The target was a DUF6036 domain-containing protein from unclassified Boseongicola.

Target sequence: MIDRDRLHDILSAIGKELRKPARLTLIGSAASIISGQGGRQTPDIDVWRPASDFDAEDFRNACEKAGILYDPKGQIGDEDEYIQIVRPGIVSLPRGFRTTEIDRYGRLVVERPPAELIVASKLSRGSETDLEDAAWWVANAGLSLQAVEQAIGELPRKTDRETADENLVFLKLSHPGED

Starting minibinder sequence: MREFRHREFLSEKRRERFLKALSEALGEEVTEEFLAEHSGPAVDLALHIYRRFGLAAKNYESQSGKPPPEKAVEEFIEVNKKRLKRVKAELAAQ

The predicted pose of the binder on its target:
Amino acid sequence: MIDRDRLHDILSAIGKELRKPARLTLIGSAASIISGQGGRQTPDIDVWRPASDFDAEDFRNACEKAGILYDPKGQIGDEDEYIQIVRPGIVSLPRGFRTTEIDRYGRLVVERPPAELIVASKLSRGSETDLEDAAWWVANAGLSLQAVEQAIGELPRKTDRETADENLVFLKLSHPGED
Amino acid sequence: MREFRHREFLSEKRRERFLKALSEALGEEVTEEFLAEHSGPAVDLALHIYRRFGLAAKNYESQSGKPPPEKAVEEFIEVNKKRLKRVKAELAAQ
């Protein structure tokens, strides 16, 4: 399981082994963990492929030397930690967006989506953990509900936008809404 | 038996009101016991929504020191009742 210290160690090790520049846009729990959410651990580091830029062979080799599985396709052991390359269809996000740089590890630049898009994407799935994370992002980034509503409109699928709108009432009930 | 986290942040009246809304949406009597003992796509969604009601109330009270206002409670219940009705209808069409 990967906490914040372990995530830093993994990214630093990958950065040391890269021969070419790489830019990763982190999503999911890894984005929340590196941004300071306490009490979260994850077995995987989710990379949003459309907003990332890396040579696949070089990056795979760097992961191997750093001791982390690269985009495994088969069985994954209970103790395995891995990088997952995420493409459109699994996570609801637009293909492109402006990113926020989080940190640099040698040739590795690590970024995330805008916080309001992270929230919109989590609302579109709306699991128990997703809603907890959405509330955390709203507080941590000081997001307005209006910014979240605008980000929901950017989700690529109509059904995802509709589900996110339905789940937005959770944030409305969770947050006092005072100026 | 499933656990109802954060139910203590809801008055008995608010819990009863929401369970009544879930009953109307599913077309059967929904109690906490019913949600704990049954499963299925529509029942699982009802359980999920009911648990989120308590969590949201906890979040609100943690920030404000008081329970959520009635307008917010009414909106949450109505949106999720409509959602549950829709999902049940979609499942019945399969």
């Amino acid at each position: 399981m990967i906490d914040r210290d372990r995530l830093h160690d993994i990214l630093s090790a990958i950065g040391k082994e890269l021969r070419k520049p790489a830019r990763l846009t982190l999503i999911g729990s890894a984005a929340s963990i590196i941004s300071g959410q306490g009490g979260r651990q994850t077995p995987d580091i989710d990379v949003w492929r459309p907003a990332s830029d890396f040579d696949a062979e070089d990056f795979r080799n760097a992961c191997e030397k750093a001791g982390i599985l690269y985009d495994p396709k088969g069985q994954i052991g209970d103790e395995d930690e891995y990088i997952q390359i995420v493409r459109p269809g699994i996570v609801s996000l637009p293909r492109g967006f402006r990113t926020t740089e989080i940190d640099r590890y040698g040739r590795l630049v690590v970024e995330r989506p805008p916080a309001e898009l992270i929230v919109a994407s989590k609302l579109s799935r709306g699991s128990e953990t997703d809603l907890e994370d959405a509330a955390w992002w709203v507080a941590n980034a000081g997001l307005s509900l209006q910014a979240v509503e605008q980000a929901i409109g950017e989700l690529p699928r109509k059904t995802d936008r509709e589900t996110a709108d339905e789940n937005l009432v959770f944030l409305k009930l969770s947050h006092p809404g005072e100026d | 038996m499933r656990e109802f986290r954060h139910r203590e942040f809801l008055s008995e009246k608010r819990r009863e009101r929401f369970l009544k809304a879930l009953s109307e949406a599913l077309g059967e009597e929904v109690t906490e016991e019913f949600l704990a003992e049954h499963s299925g796509p529509a029942v699982d969604l009802a359980l999920h929504i009911y648990r989120r009601f308590g969590l949201a109330a906890k979040n609100y009270e943690s920030q404000s020191g008081k329970p959520p206002p009635e307008k917010a409670v009414e909106e949450f219940i109505e949106v999720n009742k409509k959602r549950l009705k829709r999902v049940k209808a979609e499942l019945a069409a399969q």

All structures and outcomes described here were predicted by a structural model, and none was verified by experiment.

## Design 1: A56Y/R86H

With A56Y/R86H, the binder was predicted to bind far more weakly than the starting design. In helix 3, A56 had nestled against target F170 and L173, while R86 in helix 4 had formed a salt bridge with target E166. The variant could not be placed reliably. Tyrosine may have been too bulky, or the charge pair may have mattered, but neither substitution was tested alone.

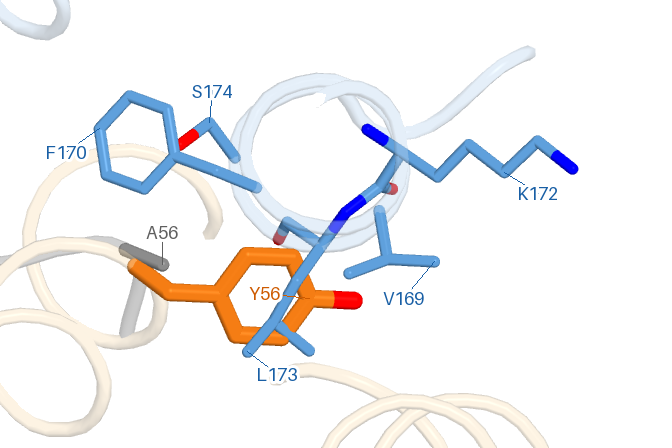
A56Y laid onto the earlier pose near target F170 and L173, with the old side chain gray, the new one orange and target residues blue. Throughout, dashed lines are the polar contacts of just the one model drawn; the text follows the consensus of the predictions, so the two can differ.

## Design 2: V79E

V79E brought a large predicted loss against the starting design. This helix 4 valine had rested against target E166 and V169. No reliable pose emerged for the variant, but a glutamate here would probably be repelled by E166 and suit the nonpolar V169 poorly.

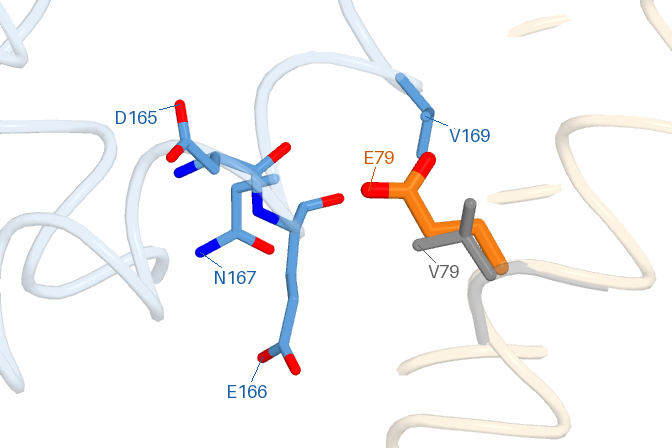
V79E laid onto the earlier pose near target E166 and V169.

## Design 3: F4L/R51H

F4L/R51H came out ahead in the prediction, and both substitutions were carried forward. Loop position 4 made no lasting target contact either way. In helix 3, R51's salt bridge with target E128 gave way to a glancing histidine contact, while binder H6 gained a hydrogen bond to E128 and binder L55 settled against it. This rearrangement may have helped, though neither substitution could be credited alone.

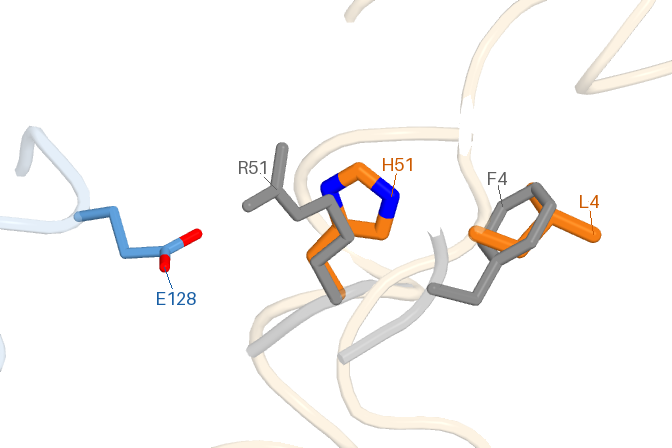
F4L/R51H, shown with target E128.

## Design 4: N59I

Adding N59I made the modelled interaction stronger, and F4L/R51H/N59I became the best design so far. The helix 3 asparagine had hydrogen-bonded to target S174. Isoleucine still touched S174 and also reached target A135 and F170. The added nonpolar contact apparently outweighed the loss of hydrogen bonds to S174, including those from binder Y60 and Q63.

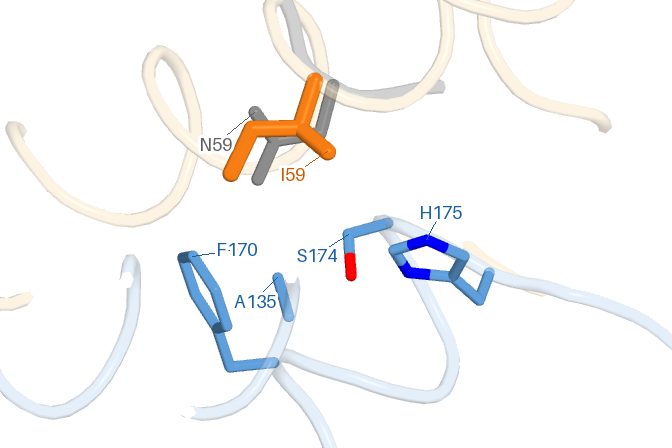
N59I among target A135, F170, S174 and H175.

## Design 5: A72D/E75M

A72D/E75M, both in helix 4, left predicted binding about level with the best design so far and was not kept. Aspartate lay against target L173, as alanine had. Methionine preserved contact with target V169 but gave up the salt bridge to target K172, suggesting that this charge pair was dispensable, at least in this combination.

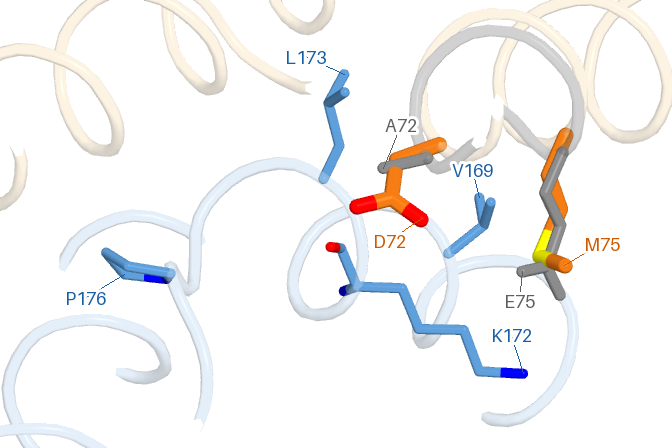
A72D/E75M beside target V169, K172 and L173.

## Design 6: R17L/R52T

R17L/R52T produced neither a predicted gain nor a loss and was set aside. Position 17, in helix 1, never steadily engaged the target. In helix 3, threonine retained R52's contacts with target L131 and F170 but lacked its hydrogen bond to the backbone of target G126. Binder H48 bonded there instead, perhaps compensating.

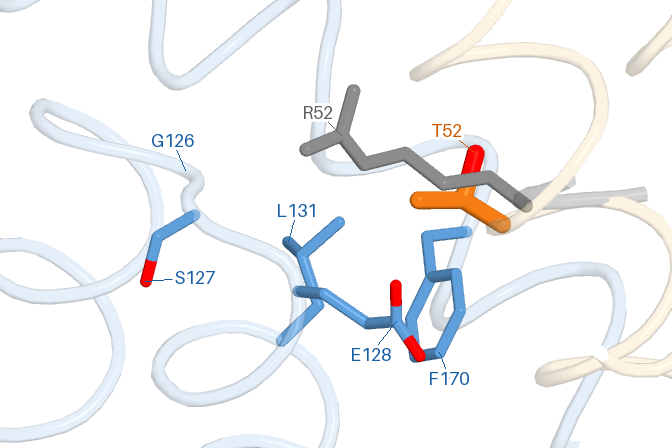
R52T near target G126, L131 and F170.

## Design 7: R52Q

With R52Q, the binder was predicted to bind about as tightly as the best design so far, which stayed in place. Glutamine also leaned on target L131 and F170, and binder H48 again took over the bond to target G126. Arginine's positive charge therefore seemed unnecessary here.

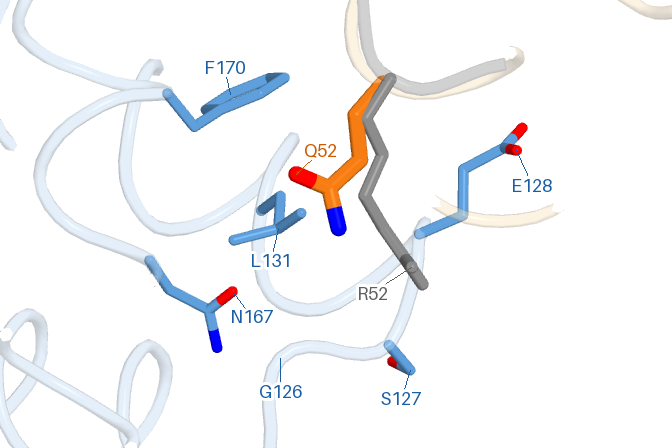
R52Q alongside target G126, L131 and F170.

## Design 8: Q63Y

Q63Y, in helix 3, came out about even in the prediction and was not retained. Tyrosine stayed against target H175 but lost glutamine's hydrogen bond to it. Either that bond contributed little, or contact with the aromatic ring made up for it.

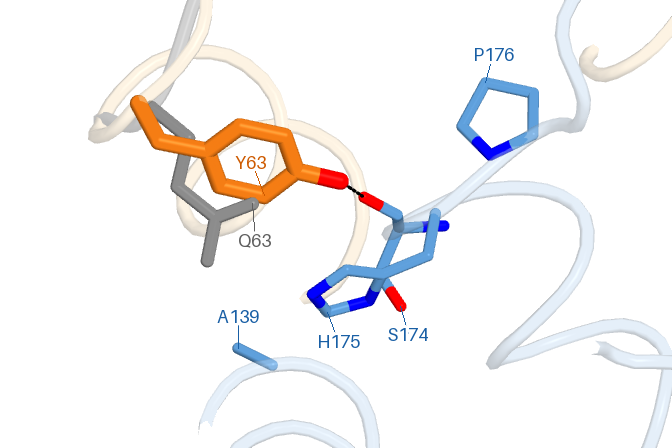
Q63Y near target S174, H175 and P176.

## Design 9: R5K

The modelled interaction was about as strong with R5K, which was not adopted. The loop arginine had formed a salt bridge with target E128, whereas lysine, despite its matching charge, only grazed that residue. This bridge appeared to add little.

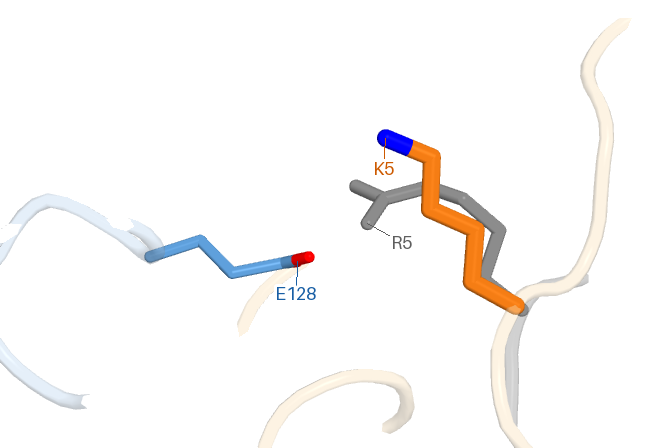
R5K beside target E128.

## Design 10: R5K/R52A

By the model, R5K/R52A was about as likely to bind as the best design so far and did not replace it. This time K5 did form the salt bridge with target E128. A52 still touched target F170 but no longer reached L131 or G126, and binder H48 bonded to the latter. Even a very short side chain seemed sufficient at position 52.

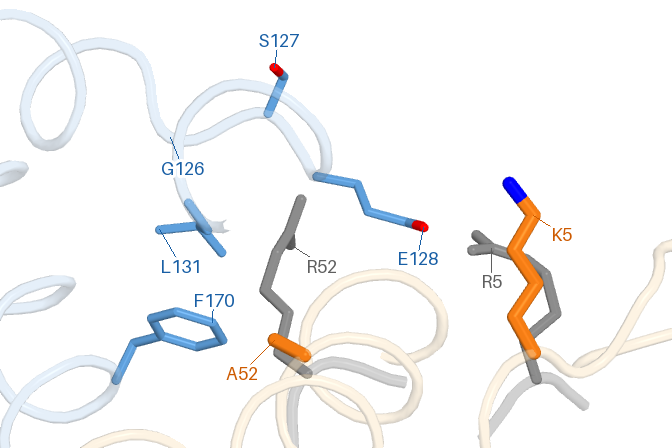
R5K/R52A with target G126, E128, L131 and F170.

## Design 11: H51N/Y60I

H51N/Y60I, both in helix 3, came out far behind the best design so far in the prediction. Asparagine lost histidine's faint contact with target E128, while isoleucine met target S174 and P176 just as tyrosine had. These small differences did not explain the result. Aromatic rings often stack well against proline, so Y60 may have mattered, but its effect was not isolated.

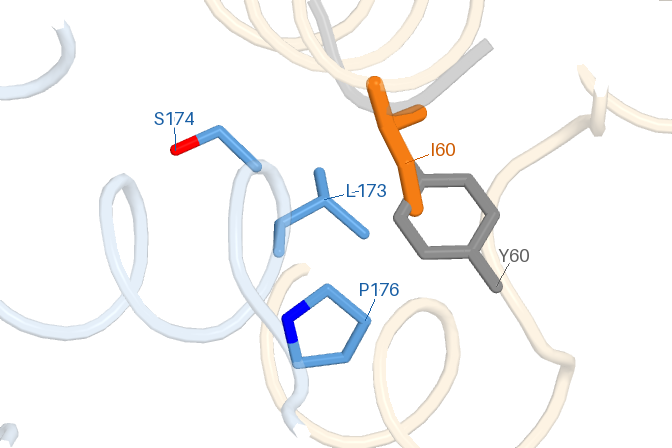
Y60I near target L173, S174 and P176.

## Design 12: H51K/R52A

H51K/R52A made little difference to predicted binding and was not carried forward. Lysine restored a salt bridge from position 51 to target E128, while A52 again kept only target F170. Since R52A had also been tolerated alongside R5K, the restored bridge probably offered little.

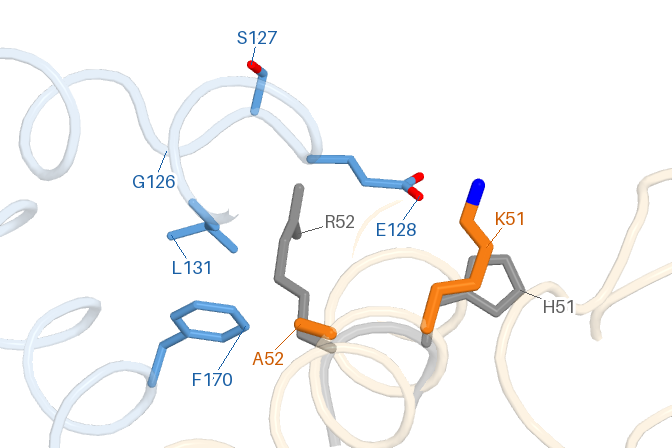
H51K/R52A with target G126, E128, L131 and F170.

## Design 13: E75W

E75W made the modelled interaction weaker than that of the best design so far. Tryptophan remained against target V169 and K172 but could not form glutamate's salt bridge. Because A72D/E75M had lost the same bridge without a penalty, the bulky, rigid ring was the more plausible cause.

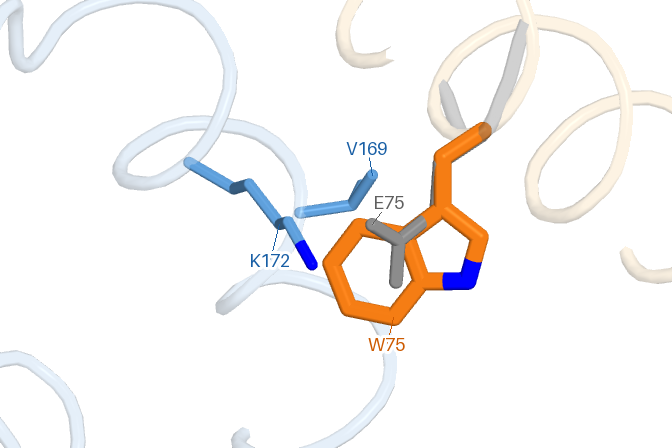
E75W beside target V169 and K172.

## Design 14: R52K

Predicted binding held steady with R52K, and the best design so far was unchanged. Lysine, long and positively charged like arginine, reproduced the hydrogen bond to target G126 and the contacts with target L131 and F170.

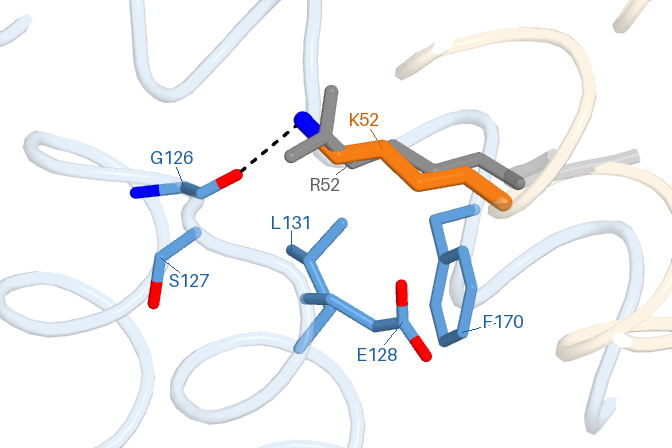
R52K near target G126, L131 and F170.

## Design 15: P69I

P69I made the binder far less likely to bind, by the model. In the loop between helices 3 and 4, proline had sat against target P176, whereas isoleucine only brushed target P176 and L173. Binder P68 also lost contact with L173, and binder R52 with target F170. Proline restricts the backbone, so it may have held this loop in a shape that fitted the target.

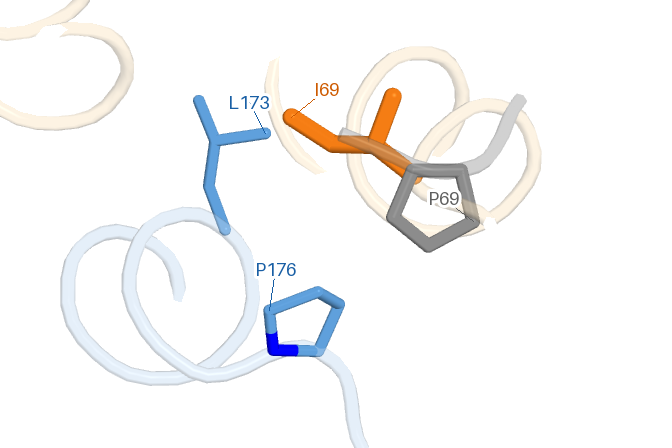
P69I beside target L173 and P176.

## Design 16: R52H/P69L

R52H/P69L gave a large predicted loss against the best design so far. The model found no dependable placement, so the new contacts could not be read. Position 52 had tolerated varied side chains and position 69 had not tolerated isoleucine, which pointed to the missing proline, although histidine could not be ruled out.

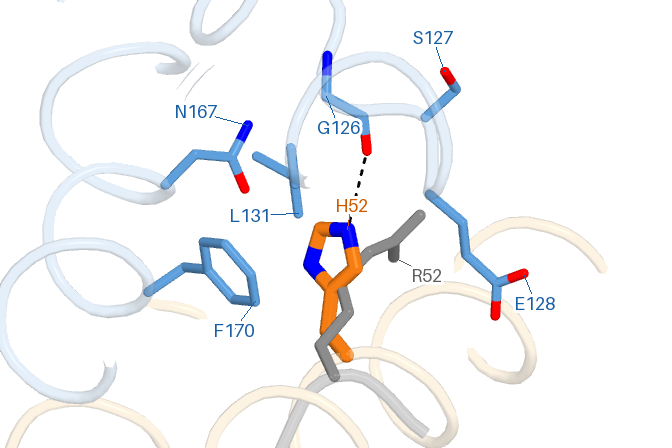
R52H near target G126, L131 and F170.

## The overall best design

Design 4, carrying F4L/R51H/N59I, was the best overall and was predicted to bind far more tightly than the starting design.

Final sequence: MRELRHREFLSEKRRERFLKALSEALGEEVTEEFLAEHSGPAVDLALHIYHRFGLAAKIYESQSGKPPPEKAVEEFIEVNKKRLKRVKAELAAQ

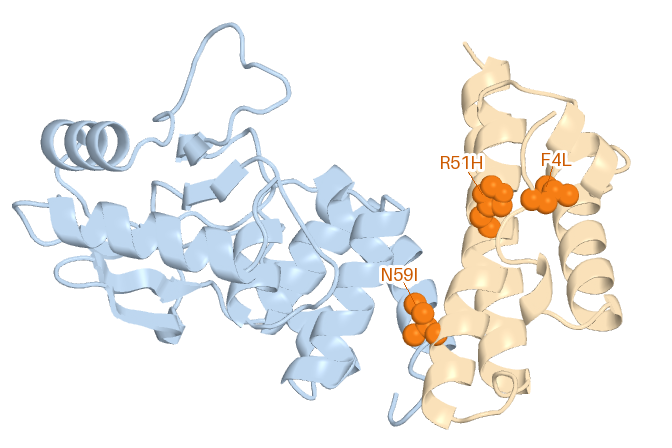
The final complex, with the target pale blue, the binder pale orange and the F4L/R51H/N59I side chains as orange spheres.

## What this target wants from a binder

The predictions favored nonpolar coverage of target V169, F170 and L173, supplied by binder F53, L55, A56, P68, A72, F76 and V79. Isoleucine in place of asparagine at binder position 59 extended that coverage to target A135 and gave the only predicted gain traceable to a single substitution. Beside target P176, the model favored proline at binder position 69 and, less certainly, tyrosine at 60.

Several polar contacts looked more forgiving, since binder positions 5, 52 and 63 accepted substitutions and position 51 needed no salt bridge to target E128. Binder R83 and R86 offered positive charges to target E166, though neither was tested alone.

The predictions argued against a negative charge at binder position 79, tryptophan at 75 and replacement of P69. On evidence from a paired substitution only, they also favored keeping position 56 small.